How a nanobody meets an acidic, partly greasy helical face

Toxins of the RelE/ParE family are normally held in check by a partner antitoxin protein. The one considered here, from Alcanivorax sp. S71-1-4, offers a nanobody a mixed surface: helices that set acidic side chains beside small alanines and serines and broad tyrosine rings, with a short loop segment at the edge. Charged groups on such a face need polar or oppositely charged partners, whereas the greasy patches between them reward close, water-excluding contact. A binder has to meet both demands with neighbouring side chains, and one that suits the first may spoil the second.

The structures described below, and every gain, loss or lack of change, are computational estimates and not laboratory measurements. Residues are numbered sequentially along each chain, not by an antibody scheme.

Target, RelE/ParE family toxin: MAFYKLTEEAAEDLASIYYFGVVNFGSTLADTYVDGLEKRFEQIGRAPELYPAIEHVMAGYRLSVYRRHSIYFRLT

Starting nanobody: QVQLVESGGGLVQAGGSLRLSCAASGRSIYIVFNGWFRQAPGKERDIVAAIRGRKPKTYYADSVKGRFTISRDNAKNTVYLQMNSLKPEDTAVYYCNAVTLSPDSRELKRSWGQGTQVTVSS

The predicted pose of the binder on its target:
């Protein structure tokens, strides 16, 4: 099973997405969306090379797009 | 483990005010967001207000905008809900919530207080 870690800034962004979703769409849809994001984080951890590098924009980083949000990550 | 303790609920007449407090305690906690939710009998628990832990940004339900104010004292690890111009429809059990980052930095966890009753009489 692959591992990943969230930065404090990413955790704040994820929590902001959650509360925005709760306010605008209700708890059920917000929970579902965040669960989907967390599943994407696991997919990234297992096979990070499946996602395009963005060296020109952010050296050492890759990008995964989940619905309306961009996930920027790096291998450690 | 984060423990949340609400206080400040009670009985108040319509038009009155109350201030709810929610004190957080626990080891090695990183609180990303705090929220207040409420649940009236026979209804689902609904959001009232939320506040970001590091960069101040607040969220309010439409039904409480202009009347309720959420705030946070980072030194005391305490979040407050100032409730003004209270109406009978504000009657509910109010729950404090905290969203924390897990110790291994993998997952957000949500913690809830025991609830405090607010009753607004006409």

In the starting model, the first two binder loops, CDR1 and CDR2, lay over target helix residues from E8 to V23, while CDR3 reached from the loop around K5 and L6 to D31. Each round below tested substitutions on the current lead, which at first was this starting design.

The first round combined N34Q in CDR1 with R52L in CDR2. N34 had no steady contact with the target, whereas R52 lay against E12 and formed salt bridges with E12 and D13. Predicted binding was about the same as the current lead's, which was kept. Neither new side chain could be placed with confidence, so the contacts do not show how the loss of two modelled salt bridges was absorbed.

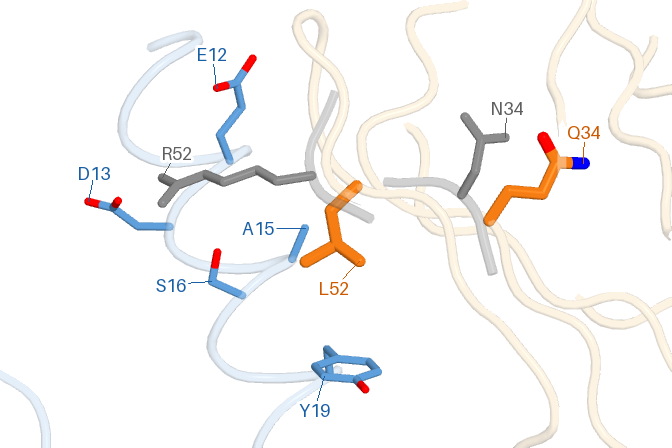
Close-up of N34Q and R52L near target residues E12, D13, A15, S16 and Y19, with old side chains in gray, new ones in orange and target residues in blue. In every panel, a dashed line is a polar contact in that particular model; the discussion ignores those that don't recur across predictions.

Next came G35Y in CDR1 with R110V in CDR3. G35 made no steady contact; R110 packed against the target's Y18 and formed a salt bridge with D31. The pair was a poorer predicted binder than the current lead and was dropped. The positions of both new side chains were uncertain, but valine has no polar group to offer acidic D31, which may have contributed.

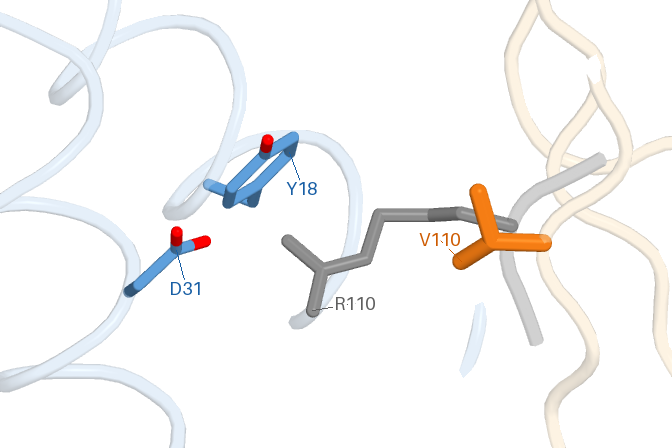
R110V, laid onto the earlier design's pose, beside target residues Y18 and D31.

The third round joined V32L in CDR1 to S105G in CDR3. V32 packed on A11 and E12 of the target, while S105 touched K5 and shared a backbone-to-backbone hydrogen bond with L6. Predicted binding was stronger than the current lead's, and both substitutions were carried forward. L32 now packed on E12 and A15, and G105 kept the backbone bond without the K5 contact. Nearby, R106 reached Y4 and the backbone of L108 bonded to E38, although the binder's E107 came close to that same acidic residue. Leucine's larger greasy side chain probably suits the alanine-lined helix, but the two changes were not separated.

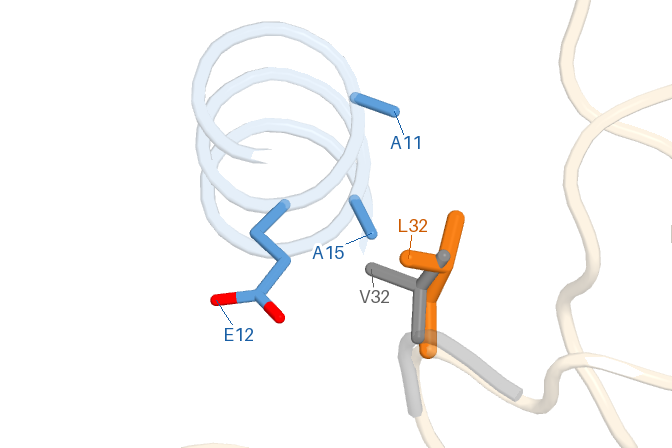
Close-up of V32L with target residues A11, E12 and A15.

F33E in CDR1 was then tried with K55Y in CDR2. The F33 ring packed on A15, S16 and Y19 of the target; K55 touched nothing steadily. Against the current lead, computed binding showed no clear change, and the lead stayed as it was. E33 still packed on A15 and Y19, while Y55 remained without a steady contact. The surviving contacts may explain why losing the ring cost so little.

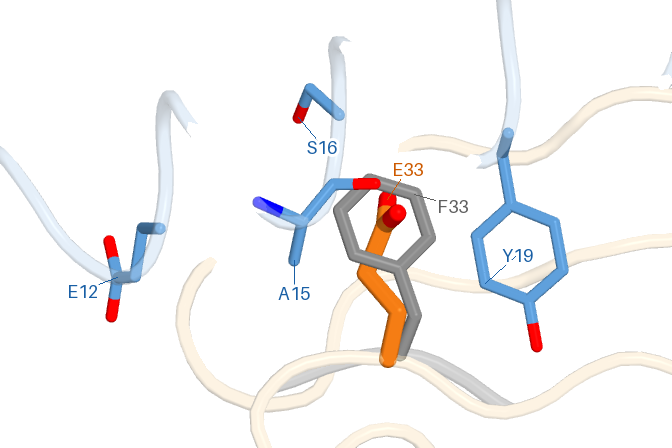
Close-up of F33E with target residues E12, A15, S16 and Y19.

Two neighbouring CDR3 positions changed in the following round, G105L and L108M. G105 held its backbone bond to L6, and L108 packed on L14 and A15 while its backbone bonded to E38. Computed binding went down relative to the current lead, so neither substitution was kept. L105 retained the bond to L6 and M108 the packing on L14 and A15, but the backbone bond from position 108 to E38 disappeared. That lost bond is a plausible reason, though the round cannot divide the blame between the two substitutions.

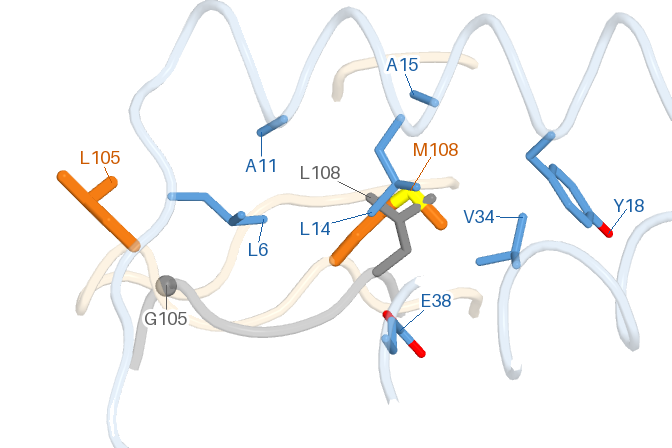
Close-up of G105L and L108M among target residues that include L6, L14, A15 and E38.

R106T and R110K, both in CDR3, formed the next pair. R106 packed on Y4 of the target and bonded to it through its backbone; R110 packed on Y18 and formed salt bridges with D31 and D35. The pair was a better predicted binder than the current lead, and both residues were retained. T106 preserved both kinds of contact with Y4, and K110 kept Y18 and the salt bridge with D31 but not the one with D35. L101 gained a contact with L6, while L32, Y59 and V99 each lost one. This mixed exchange does not explain the gain.

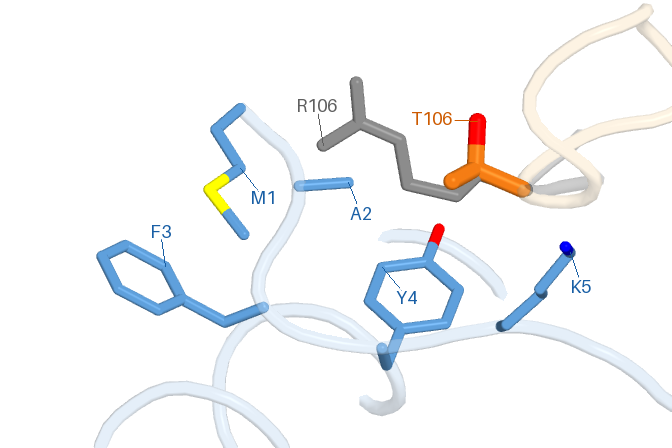
Close-up of R106T with target residues M1, A2, F3, Y4 and K5.

The next round placed R52M in CDR2 alongside E107R in CDR3. By now R52 made only slight contact with S16, and E107 sat near the target's E38, negative facing negative. Predicted binding was again stronger than the current lead's, and the new lead took up both substitutions. M52 packed on A15, S16 and Y19, and R107 packed on E38 and formed a salt bridge with it. Replacing a like charge with an opposite one is a likely source of benefit, though methionine's new contacts may have helped too.

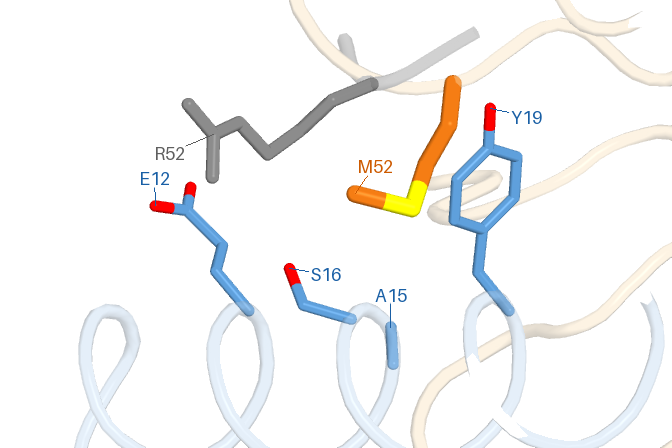
Close-up of R52M with target residues E12, A15, S16 and Y19.

G105Q was next paired with T106F, again in CDR3. G105 offered its backbone bond to L6, and T106 packed on Y4 and bonded to it through the backbone. Against the current lead, predicted binding was far weaker, and the pair was discarded. Both backbone bonds survived, and F106 even added a contact with A2, but R107 no longer packed on E38. The large ring at 106 may have disturbed its neighbour, although G105Q changed at the same time.

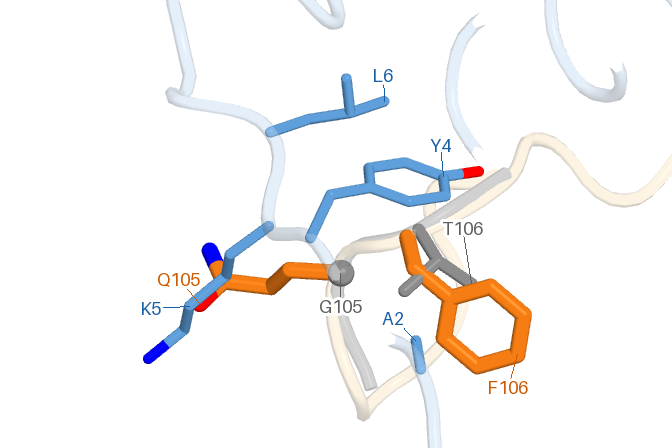
Close-up of G105Q and T106F with target residues A2, Y4, K5 and L6.

L32T in CDR1 and G105F in CDR3 followed. L32 packed on A11, E12 and A15 of the target, while G105 made its usual backbone bond to L6. The result was a poorer predicted binder than the current lead, which remained in place. T32 had no steady contact, whereas F105 kept the bond and also packed on K5. Threonine is smaller and more polar than leucine, so lost greasy contact at 32 is a reasonable suspect.

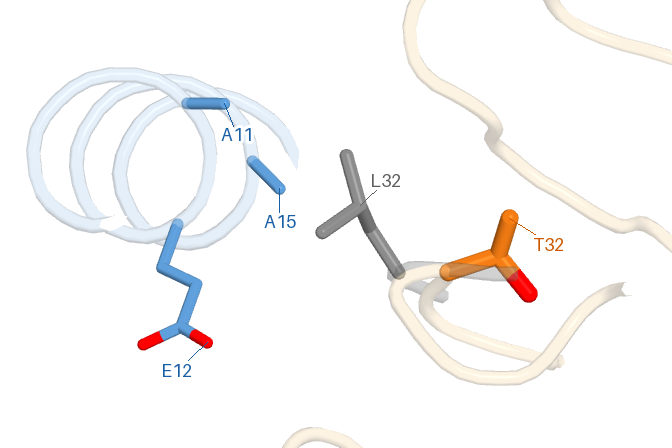
Close-up of L32T with target residues A11, E12 and A15.

Another CDR3 pair was G105L with K110N. G105 again contributed the backbone bond to L6, and K110 packed on Y18. Computed binding stayed level with the current lead, which was left unchanged. L105 added a contact with K5 to the preserved bond, and N110 made only slight contact with Y18 and D31. Asparagine is uncharged but still polar, which may be why this exchange was tolerated.

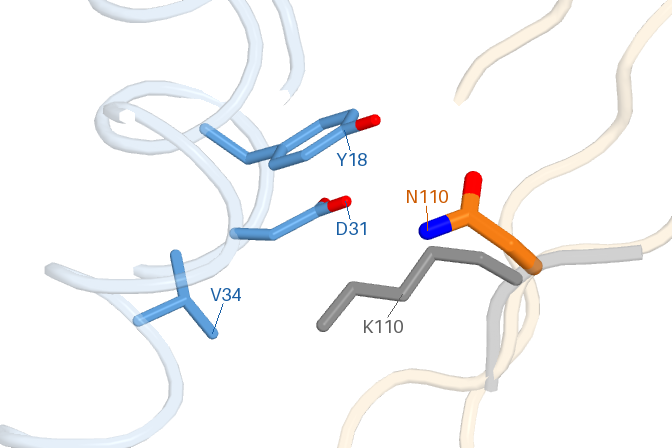
Close-up of K110N with target residues Y18, D31 and V34.

L101A was then combined with T106F. L101 packed on the target's A11, and T106 made its packing and backbone contacts with Y4. Compared with the current lead, this was a far poorer predicted binder, and neither residue was adopted. A101 lost its steady contact, while F106 kept both of its links to Y4. The shorter side chain at 101 probably gave up greasy cover, but T106F had also been present in the earlier large loss, so both substitutions remain under suspicion.

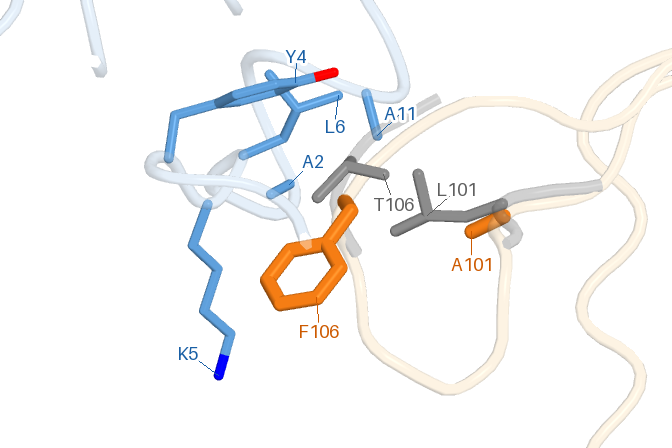
Close-up of L101A and T106F with target residues A2, Y4, K5, L6 and A11.

T106V and R107M were tested together next. T106 held Y4 as before, and R107 packed on E38 and formed a salt bridge with it. Computed binding went down against the current lead, and the pair was not kept. V106 retained Y4 and gained A2, whereas M107 made only slight contact with L6 and E38. Losing the positive charge that faced E38 is the likelier cause.

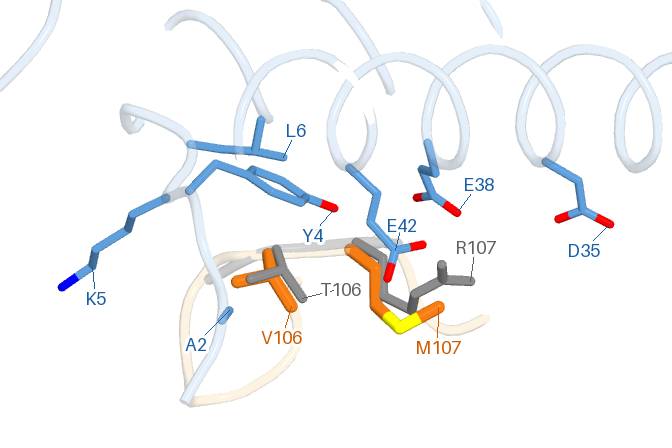
Close-up of T106V and R107M among target residues that include A2, Y4, L6 and E38.

The next substitutions were A50I in CDR2 and K110W in CDR3. A50 packed on Y19 of the target, and K110 on Y18. Predicted binding was weaker than the current lead's, so A50 and K110 stayed. Yet I50 still packed on Y19 and W110 on Y18, so the contacts do not explain the decline.

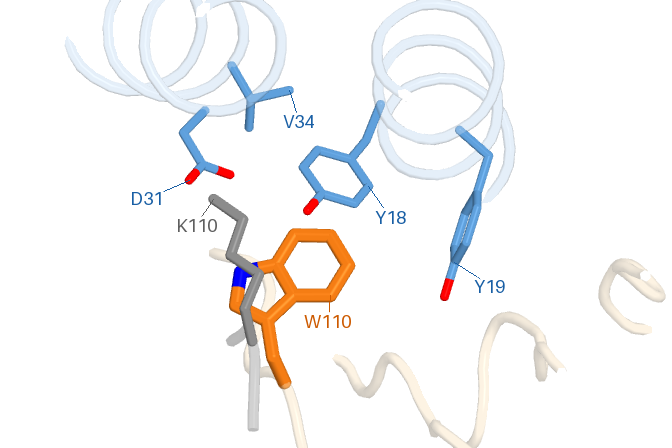
Close-up of K110W with target residues Y18, Y19, D31 and V34.

Y59F in CDR2 was paired with G105Q in CDR3. Y59 packed on Y19 and V23 of the target, and G105 made the backbone bond to L6. The pair was neither a better nor a poorer predicted binder than the current lead, which was retained. F59 and Q105 kept all of these contacts. Phenylalanine preserves the aromatic ring of tyrosine, which fits the lack of change.

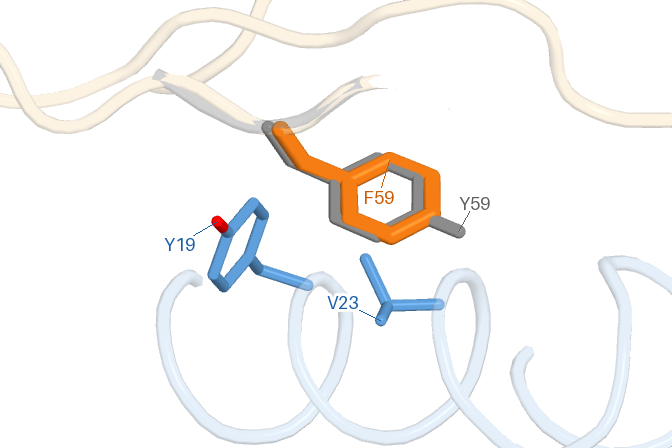
Close-up of Y59F with target residues Y19 and V23.

V99T and R107L, both in CDR3, came next. V99 packed on Y18, and R107 paired with E38 through packing and a salt bridge. Predicted binding fell far below that of the current lead, and both substitutions were rejected. T99 had no steady contact. L107 packed on L6, L14, E38 and F41, but contacts made by Y30, M52 and L101 were lost elsewhere. Leucine's new greasy contacts evidently did not make up for the combined losses, among them the charge opposite E38.

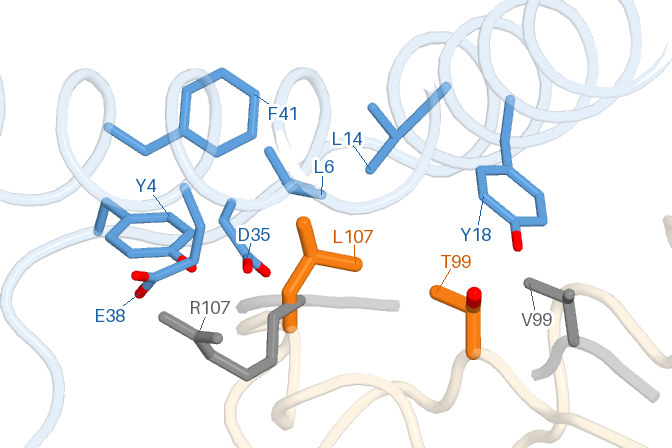
Close-up of V99T and R107L among target residues that include Y18, L6, L14, E38 and F41.

The following round joined F33G in CDR1 to K55S in CDR2. F33 packed on Y18 and Y19 of the target, and K55 had no steady contact. The new pair was a better predicted binder than the current lead, and both substitutions were carried forward. G33 bonded to Y19 through its backbone, as did G35; Y30 gained packing on E8 and R54 on E12. S55 still touched nothing steadily. Removing the bulky ring may have let the loop's backbone come closer to the helix.

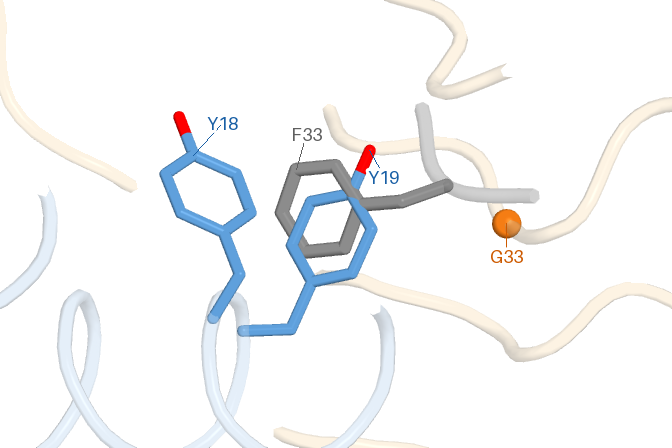
Close-up of F33G with target residues Y18 and Y19.

Y30S and G35R, both in CDR1, were tried on this new lead. Y30 packed on E8 and hydrogen-bonded to E12, and G35 supplied its backbone bond to Y19. Computed binding dropped sharply relative to the current lead, which was kept. S30 lost its steady contacts, and R35 packed on Y19 without the backbone bond. L32 and Y59 also lost contacts. Serine is too small to replace tyrosine's broad contact, but the large side chain at 35 may share the blame.

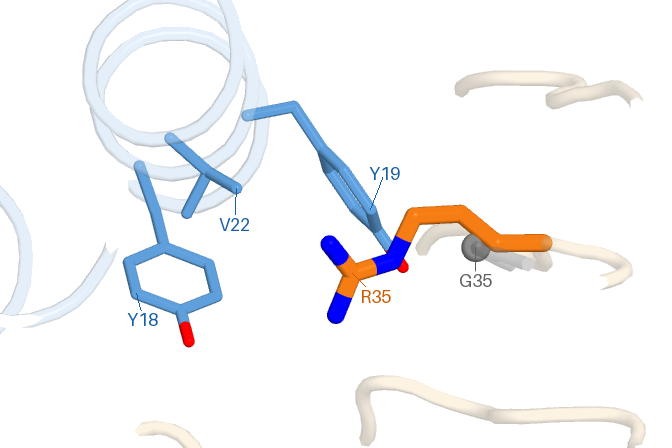
Close-up of G35R with target residues Y18, Y19 and V22.

R54T and K57F then changed two CDR2 positions. R54 packed on E12 and formed salt bridges with E8 and E12; K57 had no steady contact. Predicted binding held level with the current lead, which was not replaced. T54 made a hydrogen bond to E12, and F57 still lacked a steady contact. That remaining polar link may have softened the loss of charge.

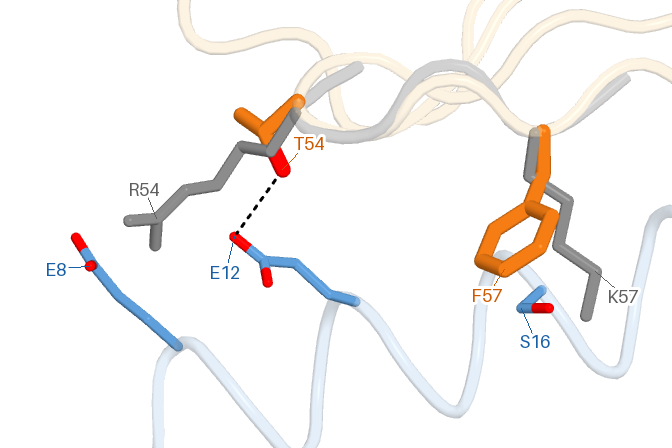
Close-up of R54T and K57F with target residues E8, E12 and S16.

The best design was therefore the lead formed by F33G+K55S, which also carried V32L, S105G, R106T, R110K, R52M and E107R. Its predicted binding was far stronger than that of the starting design, and its modelled interface was moderately confident.

Best design: QVQLVESGGGLVQAGGSLRLSCAASGRSIYILGNGWFRQAPGKERDIVAAIMGRSPKTYYADSVKGRFTISRDNAKNTVYLQMNSLKPEDTAVYYCNAVTLSPDGTRLKKSWGQGTQVTVSS

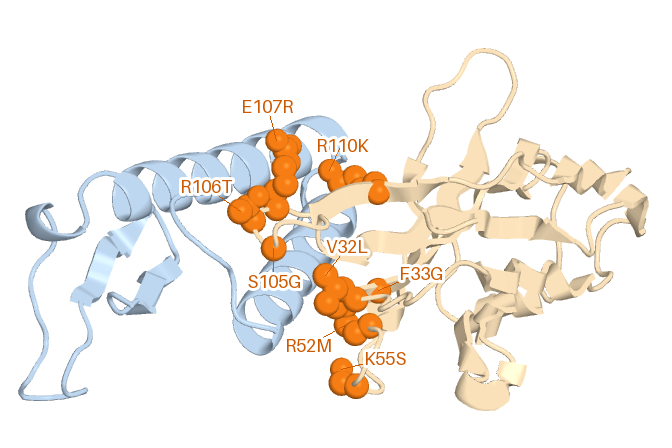
The whole final complex, with the target in pale blue, the binder in pale orange and the side chains that differ from the start shown as orange spheres.

Taken together, the predictions favor a binder that places greasy side chains over the alanine-lined helix and polar or positive ones opposite the acids. Position 32 favors leucine, packed on A11, E12 and A15; threonine there accompanied a loss. Methionine at 52, leucine at 101 and valine at 99 supply similar cover, though each was tested only alongside another change. Leucine is also the safer choice at 108, where it packs on L14. At 30, tyrosine serves E8 and E12 together, and an aromatic ring at 59 suits Y19 and V23.

The clearest charge lesson lies at 107. Arginine faces E38 there, glutamate would repel it, and both uncharged replacements, methionine and leucine, came with weaker predicted binding. Position 110 favors a polar side chain near Y18 and D31: lysine is in the best design and asparagine was tolerated, while valine and tryptophan each appeared in losing pairs. Arginine at 54 pairs with E8 and E12, but threonine did about as well, so a full charge there seems optional.

Some positions reward restraint. Glycine at 33 and 35 lets the backbone bond to Y19, and small alanine at 50 is preferable to isoleucine on present evidence. At 105 the backbone bond to L6 survived every side chain tried, so glycine suffices and larger residues brought no clear gain. Threonine at 106 holds Y4, whereas phenylalanine was present in two large losses and is best avoided, even though neither round isolated it.